# Mutating an antibody against a Bacillota DNA-binding protein

The target is a DNA-binding protein from Bacillota, or possibly one domain of it. An antibody Fv is modelled against loops that mix hydrophobic and basic side chains.

Target sequence: MAVNENRLSDDKYPMLMDKKTVAEYLGVSKSSVDVFLLNDNLSAAAFEPSKLKRNFFIKTKVNKWLEEL

Starting antibody: VH: QVQLQQPGAEVVKPGASVRLSCKASGYTFTDYLTNWVKQRPGQGLEWIGNIYLEDDDINHNEKFKSKATLTADTSSSTAYMQLSSLTSDDSAVYYCARGDFGYLKIDYWGQGTTLTVSS VL: DVQMTQSPASLSVSVGETVTITCRASENVWKLLAWYQQKQGKSPQLLVYAANNLEAGVPSRFSGSGSGTQYSLKINSLQSEDFGSYYCQHSISFPWTFGSGTKLEIK

Predicted structure:
Amino acid sequence: MAVNENRLSDDKYPMLMDKKTVAEYLGVSKSSVDVFLLNDNLSAAAFEPSKLKRNFFIKTKVNKWLEEL
Amino acid sequence: QVQLQQPGAEVVKPGASVRLSCKASGYTFTDYLTNWVKQRPGQGLEWIGNIYLEDDDINHNEKFKSKATLTADTSSSTAYMQLSSLTSDDSAVYYCARGDFGYLKIDYWGQGTTLTVSS
Amino acid sequence: DVQMTQSPASLSVSVGETVTITCRASENVWKLLAWYQQKQGKSPQLLVYAANNLEAGVPSRFSGSGSGTQYSLKINSLQSEDFGSYYCQHSISFPWTFGSGTKLEIK
Repeated sequence: MAVNENRLSDDKYPMLMDKKTVAEYLGVSKSSVDVFLLNDNLSAAAFEPSKLKRNFFIKTKVNKWLEEL
Repeated sequence: QVQLQQPGAEVVKPGASVRLSCKASGYTFTDYLTNWVKQRPGQGLEWIGNIYLEDDDINHNEKFKSKATLTADTSSSTAYMQLSSLTSDDSAVYYCARGDFGYLKIDYWGQGTTLTVSS
Repeated sequence: DVQMTQSPASLSVSVGETVTITCRASENVWKLLAWYQQKQGKSPQLLVYAANNLEAGVPSRFSGSGSGTQYSLKINSLQSEDFGSYYCQHSISFPWTFGSGTKLEIK
């Protein structure tokens, strides 16, 4: 597991996070996020209603997902 | 200090084009949306569109798609909006404003450019 | 496009009163709704984002609430500097749209 030395404190991450930002937030690679989306139900944290040409994840739901692992 | 600098006024003739500028400072220009908003005298706010340089995204309100052309110059941190085929209906204050995708908010506004289209 | 219906269009009130301004969206905007204040002759300023989050530096007498299609801005204990126009704005989809505005005037 790679440690992201550029990781900010939790409160400095935005409400809506794209996949790159989720990877940084969780301290994992983007490939690990893809695995979590496929195998571990991280997709439950997705903000599906958005029509903004960008896929987002809701920070509070990412936290809930993490607590339930 | 986050700032968006706009010229105060422009006067142009009907049928001409004008390019309005918005100089950003105090933040990483390419990390944020730059929105453009129209306000006719005594009227409300109307979103024209925005530009997001990280993804080379330009989004328009369909009403303005043929009227307004949005560009930017990253080396000068300046956004531009060109308005074409000007009529008196284009006379308004035009704001540029920074947008934050992480919170979907428009948090800093320029002072606006008053455009007058006059014969 | 998502349409925003804002009410009232104008309101005449006294300093110290409590004011509520409402905004209805034509479809669910999922709390992606912001409130702006515009004083006469000035640029708009952000008050509230994501329905109920107060922007830094905004006085605590302002608050936002709502979900789905119905949203409100409340101003407790109105101050003289609070007179002006107020606009809601959704950000769920492009185009972003503003409500028609509420002009808050001294009674």

Numbering is sequential along each chain. Initially, heavy-chain residues 101–104 lie against target Pro14, Met15, Leu16, Leu52 and Phe56, while the light chain covers target Phe47, Pro49 and Lys51. All structures and binding effects here are computed, not measured. Each mutant is built on and compared with the incumbent, the best design so far.

## Heavy-chain Asn102 and Phe103, light-chain Val32 and Gly91

This mutant has asparagine in place of heavy-chain Gly102, phenylalanine in place of heavy-chain Tyr103, valine in place of light-chain Leu32 and glycine in place of light-chain Ser91. It is predicted to hold the target more loosely than the starting design does.

Gly102 originally forms backbone hydrogen bonds with target Met15 and Leu16, a close approach that a side chain might disturb. The mutant cannot be placed reliably, however, and no single mutation can be blamed.

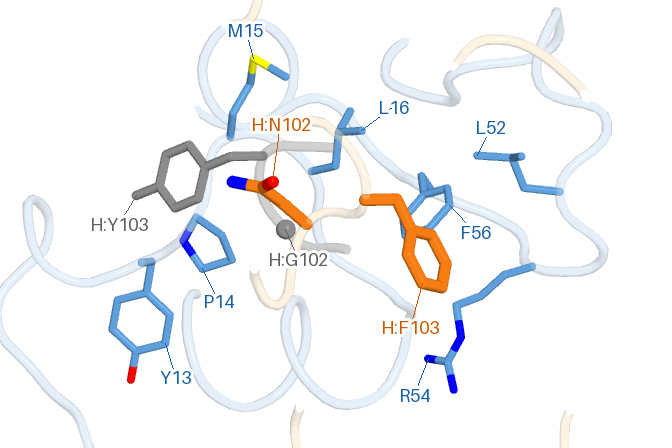
Heavy-chain Asn102 and Phe103 (orange, old residues gray) are overlaid on the earlier pose near target Pro14, Met15 and Leu16 (blue). In every panel, a dashed line is a polar contact in that particular model; the text follows the consensus of the predictions, so the two can differ.

## Heavy-chain Ile103 and Val104

With isoleucine in place of heavy-chain Tyr103 and valine in place of heavy-chain Leu104, the mutant is expected to bind less strongly than the incumbent.

Tyr103 rests on target Pro14 and Met15, and Leu104 on target Leu16 and Leu52. Smaller, beta-branched replacements may fit less well, though their placement is uncertain.

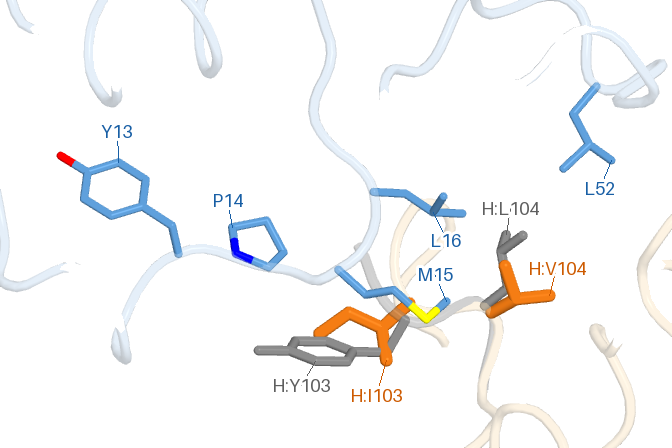
Heavy-chain Ile103 and Val104 are overlaid on the earlier pose near target Pro14, Met15 and Leu16.

## Heavy-chain Tyr55, light-chain Tyr30

For tyrosine in place of both heavy-chain Asp55 and light-chain Trp30, the prediction is strongly favorable. This mutant becomes the incumbent.

Position 55 trades a salt bridge with target Arg54 for packing against Arg54 and Phe56. Position 30 leaves target Phe47 and Pro49 for Thr60, Lys61 and Lys64, hydrogen-bonding to Lys64 and, through its backbone, to Thr60. The whole antibody shifts, so the gain may reflect the new seating as much as either tyrosine.

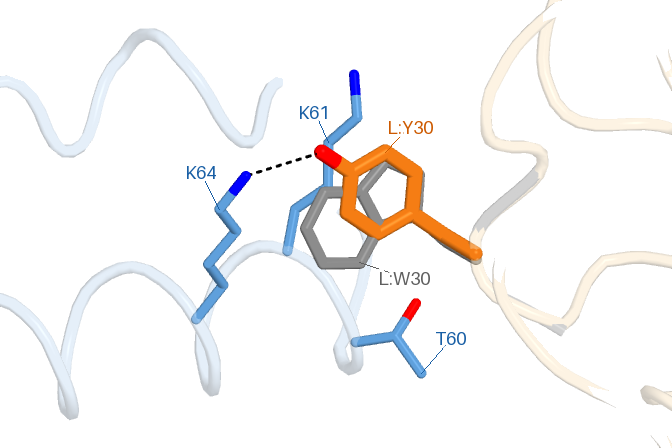
Light-chain Tyr30 appears with target Thr60, Lys61 and Lys64, with the old binder overlaid on the new pose.

## Light-chain Phe93

With phenylalanine in place of light-chain Ser93, the modelled interaction is greatly weakened.

Serine only grazes target Phe47 and Glu48. No dependable pose emerges for the mutant, perhaps because a rigid ring lacks room here.

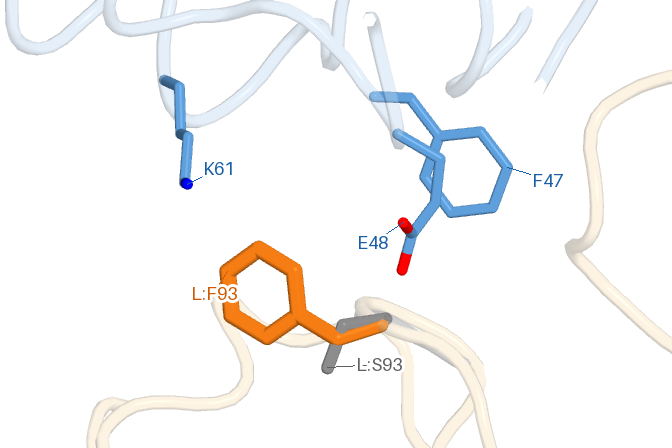
Light-chain Phe93 is overlaid on the earlier pose near target Phe47, Glu48 and Lys61.

## Heavy-chain Phe103, light-chain Trp30, Glu31 and Arg53

The heavy chain takes phenylalanine in place of Tyr103, while the light chain takes tryptophan in place of Tyr30, glutamate in place of Lys31 and arginine in place of Asn53. Predicted engagement is enhanced, and all four carry forward.

Phe103 loses a hydrogen bond to target Tyr13's backbone but lies against Tyr13 and Pro14. The restored Trp30 keeps tyrosine's contacts except the Lys64 hydrogen bond. Two previously unengaged positions join in: Glu31 meets target Thr60, and Arg53 hydrogen-bonds to target Asp11's backbone, despite the like charge of target Lys59 nearby. These additions plausibly outweigh the losses, though none is tested alone here.

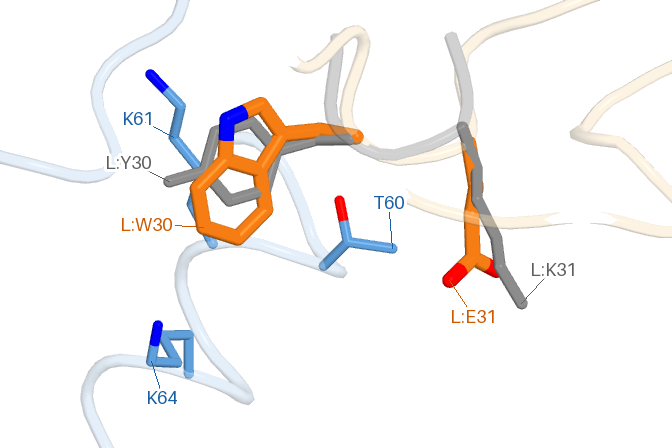
Light-chain Trp30 and Glu31 appear with target Thr60, Lys61 and Lys64.

## Heavy-chain Leu101 and Asp102

With leucine in place of heavy-chain Phe101 and aspartate in place of heavy-chain Gly102, computed affinity turns out lower.

Phe101 nestles among target Leu16, Phe47, Leu52 and Phe56, whereas leucine merely brushes Leu16 and Phe56. Asp102 keeps the backbone hydrogen bonds. Lost aromatic packing is a likely cause, although the added charge could contribute.

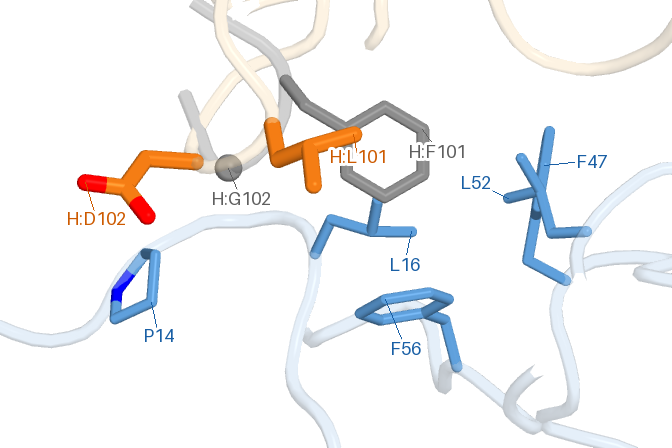
Heavy-chain Leu101 and Asp102 appear with target Leu16, Phe47, Leu52 and Phe56.

## Heavy-chain Gln104, light-chain Tyr31

With glutamine in place of heavy-chain Leu104 and tyrosine in place of light-chain Glu31, the antibody is predicted to hold on far more loosely.

Leu104 touches target Leu16, a poor partner for a polar amide, and Glu31 touches target Thr60. Either contact may suffer, but the mutant's structure is too uncertain to tell.

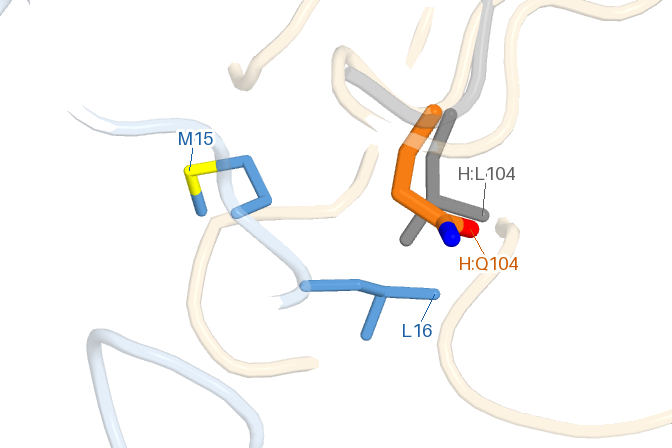
Heavy-chain Gln104 is overlaid on the earlier pose near target Met15 and Leu16.

## Light-chain Leu31

The mutant with leucine in place of light-chain Glu31 is expected to bind far less strongly.

Contact with target Thr60 disappears and the antibody shifts. This lone mutation suggests that glutamate helps set the orientation, perhaps because its charge suits that lysine-rich stretch of the target.

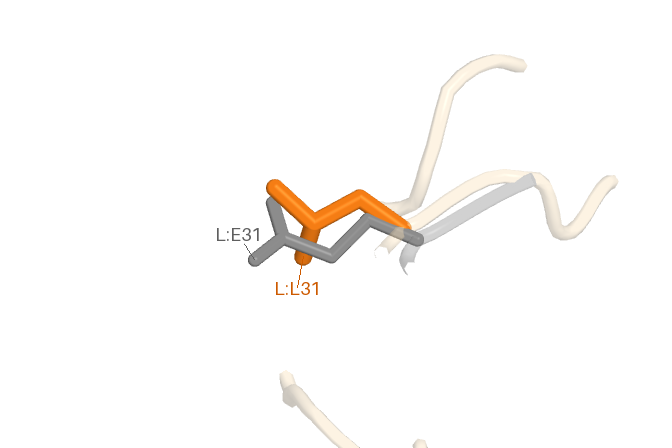
Light-chain Leu31 is shown with the old binder overlaid on the new pose.

## Heavy-chain Leu102 and Phe104, light-chain Tyr30 and Tyr94

For leucine in place of heavy-chain Gly102, phenylalanine in place of heavy-chain Leu104 and tyrosine in place of both light-chain Trp30 and Phe94, the prediction is strongly unfavorable.

Both heavy-chain mutations add bulk beside target Leu16, while the light-chain mutations alter partners of target Thr60 and Glu48. Crowding is plausible, but no trustworthy pose confirms it.

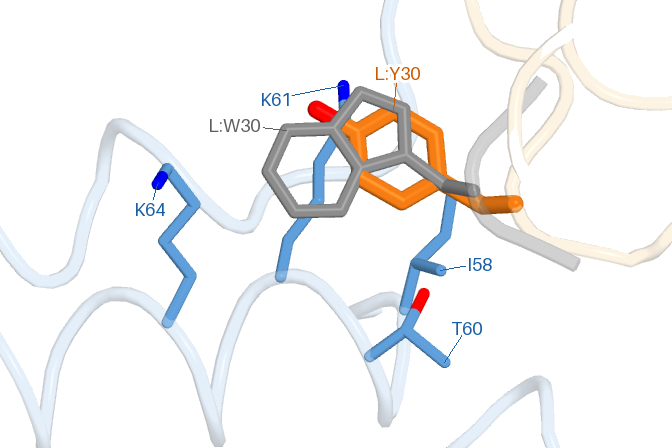
Light-chain Tyr30 appears with target Ile58, Thr60, Lys61 and Lys64.

## Heavy-chain Asn57, light-chain Phe32

With asparagine in place of heavy-chain Asp57 and phenylalanine in place of light-chain Leu32, the modelled interaction is much weaker.

Asp57 lies against target Leu52 in a basic loop, and Leu32 against target Met15 and Ile58. Lost charge or added bulk could be responsible; the new contacts are unresolved.

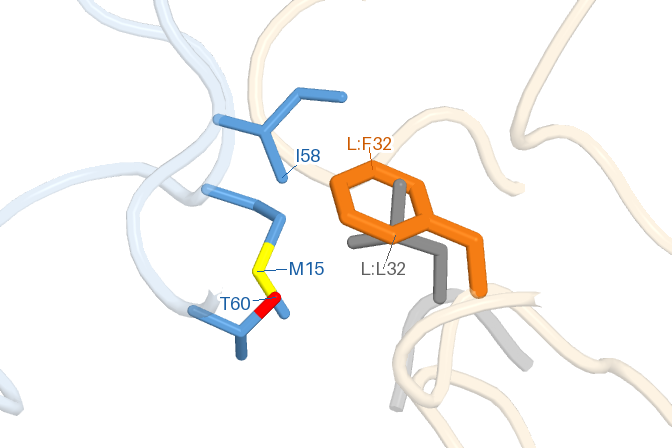
Light-chain Phe32 appears with target Met15, Ile58 and Thr60.

## Light-chain Glu93

If the antibody takes glutamate in place of light-chain Ser93, engagement is expected to be roughly preserved. The incumbent stays.

A glancing contact with target Glu48 becomes one with Phe47. This position seems to contribute little, accepting a flexible side chain more readily than the earlier ring.

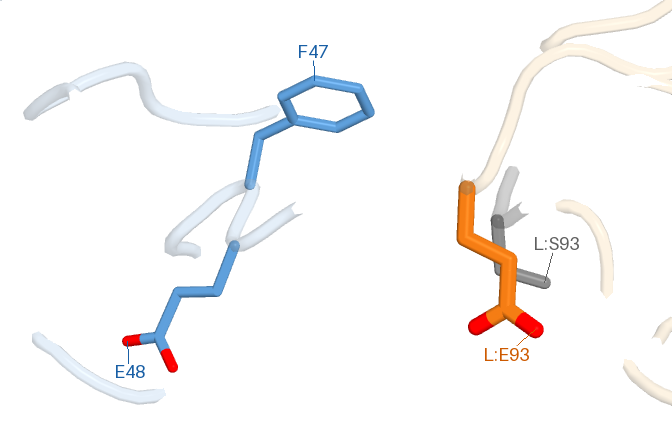
Light-chain Glu93 appears with target Phe47 and Glu48.

## Heavy-chain Ile104, light-chain Ile32

With isoleucine in place of both heavy-chain Leu104 and light-chain Leu32, computed affinity comes out lower.

Ile104 keeps target Leu16 and adds Met15, while Ile32 retains target Met15 and Ile58. The contacts do not explain the decline.

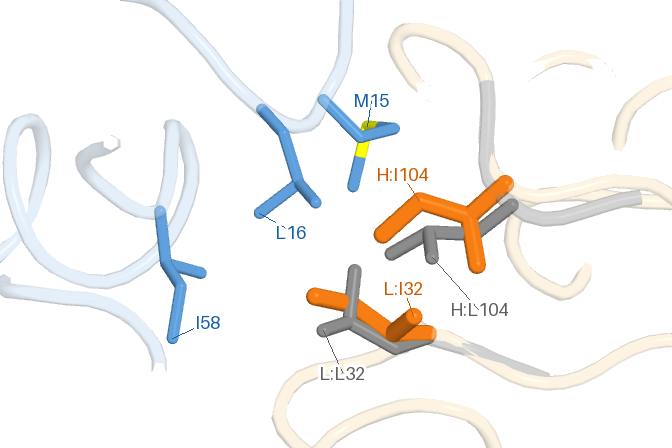
Light-chain Ile32 and heavy-chain Ile104 appear with target Met15, Leu16 and Ile58.

## Light-chain Phe32

With only phenylalanine in place of light-chain Leu32, the predicted hold is far looser than the incumbent's.

The ring still meets target Met15 and Ile58, but packing is lost elsewhere: heavy-chain Phe101 against target Phe47, light-chain Glu31 against target Thr60, and light-chain Arg53 against target Asp11. The larger residue may wedge the surfaces apart.

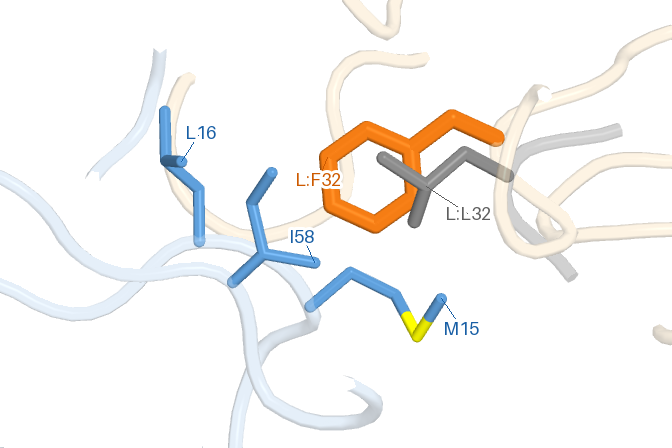
Light-chain Phe32 appears with target Met15, Leu16 and Ile58.

## Heavy-chain Tyr57 and Ile102, light-chain Arg30 and Gln53

This mutant has tyrosine in place of heavy-chain Asp57, isoleucine in place of heavy-chain Gly102, arginine in place of light-chain Trp30 and glutamine in place of light-chain Arg53. It is expected to bind much less strongly.

Isoleucine might obstruct backbone pairing with target Met15 and Leu16, and Arg30 might repel target Lys61 and Lys64. Without a reliable pose, both ideas remain conjecture.

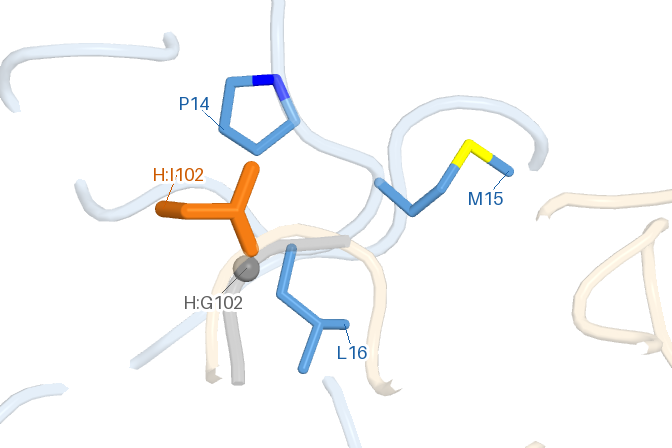
Heavy-chain Ile102 is overlaid on the earlier pose near target Pro14, Met15 and Leu16.

## Heavy-chain Asn55

For asparagine in place of heavy-chain Tyr55, the predicted effect is favorable, making this mutant the incumbent.

Packing against target Arg54 and Phe56 gives way to a hydrogen bond with Arg54, and heavy-chain Asp57 gains one to target Lys53's backbone. A compact polar residue apparently suits this loop better than a ring, even though tyrosine arrived in an improved mutant.

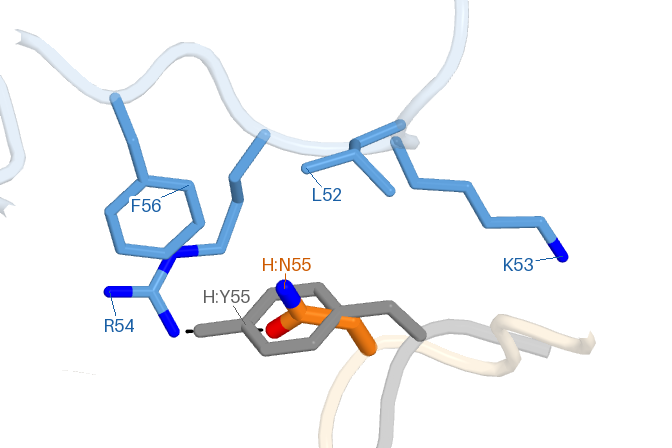
Heavy-chain Asn55 appears with target Leu52, Lys53, Arg54 and Phe56.

## The resulting antibody

This last incumbent is the best overall, with far stronger predicted binding than the starting design. It carries heavy-chain Asn55 and Phe103 and light-chain Glu31 and Arg53, with light-chain position 30 back at tryptophan.

Final antibody: VH: QVQLQQPGAEVVKPGASVRLSCKASGYTFTDYLTNWVKQRPGQGLEWIGNIYLENDDINHNEKFKSKATLTADTSSSTAYMQLSSLTSDDSAVYYCARGDFGFLKIDYWGQGTTLTVSS VL: DVQMTQSPASLSVSVGETVTITCRASENVWELLAWYQQKQGKSPQLLVYAANRLEAGVPSRFSGSGSGTQYSLKINSLQSEDFGSYYCQHSISFPWTFGSGTKLEIK

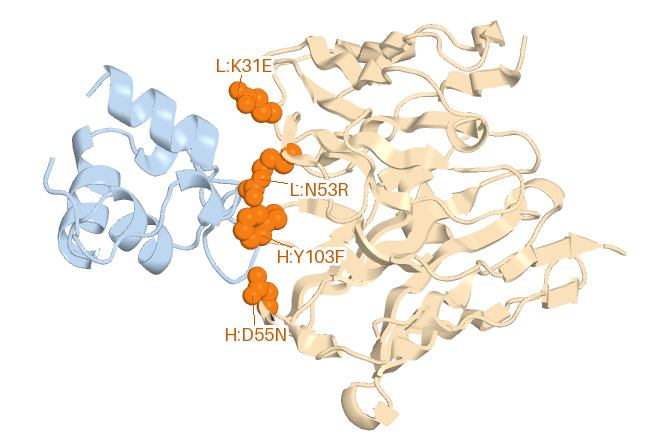
The final complex shows the target in pale blue, the antibody in pale orange and the changed side chains as orange spheres.

## What this target wants

The predictions favor a hydrophobic center around backbone hydrogen bonds from heavy-chain Gly102 to target Met15 and Leu16. They prefer aromatic rings at heavy-chain 101, against target Leu16, Phe47 and Phe56, and at 103, against target Tyr13 and Pro14. Leucine fares best at heavy-chain 104 and light-chain 32.

Around that center, they favor a small hydrogen-bonding residue at heavy-chain 55 for target Arg54, an aromatic at light-chain 30 and glutamate at 31 near target Thr60, and possibly light-chain Arg53 beside target Asp11.

Single mutations argue against phenylalanine at light-chain 32 or 93 and leucine at light-chain 31. Combined mutations suggest, less firmly, avoiding side chains at heavy-chain 102 and smaller replacements for the rings on either side.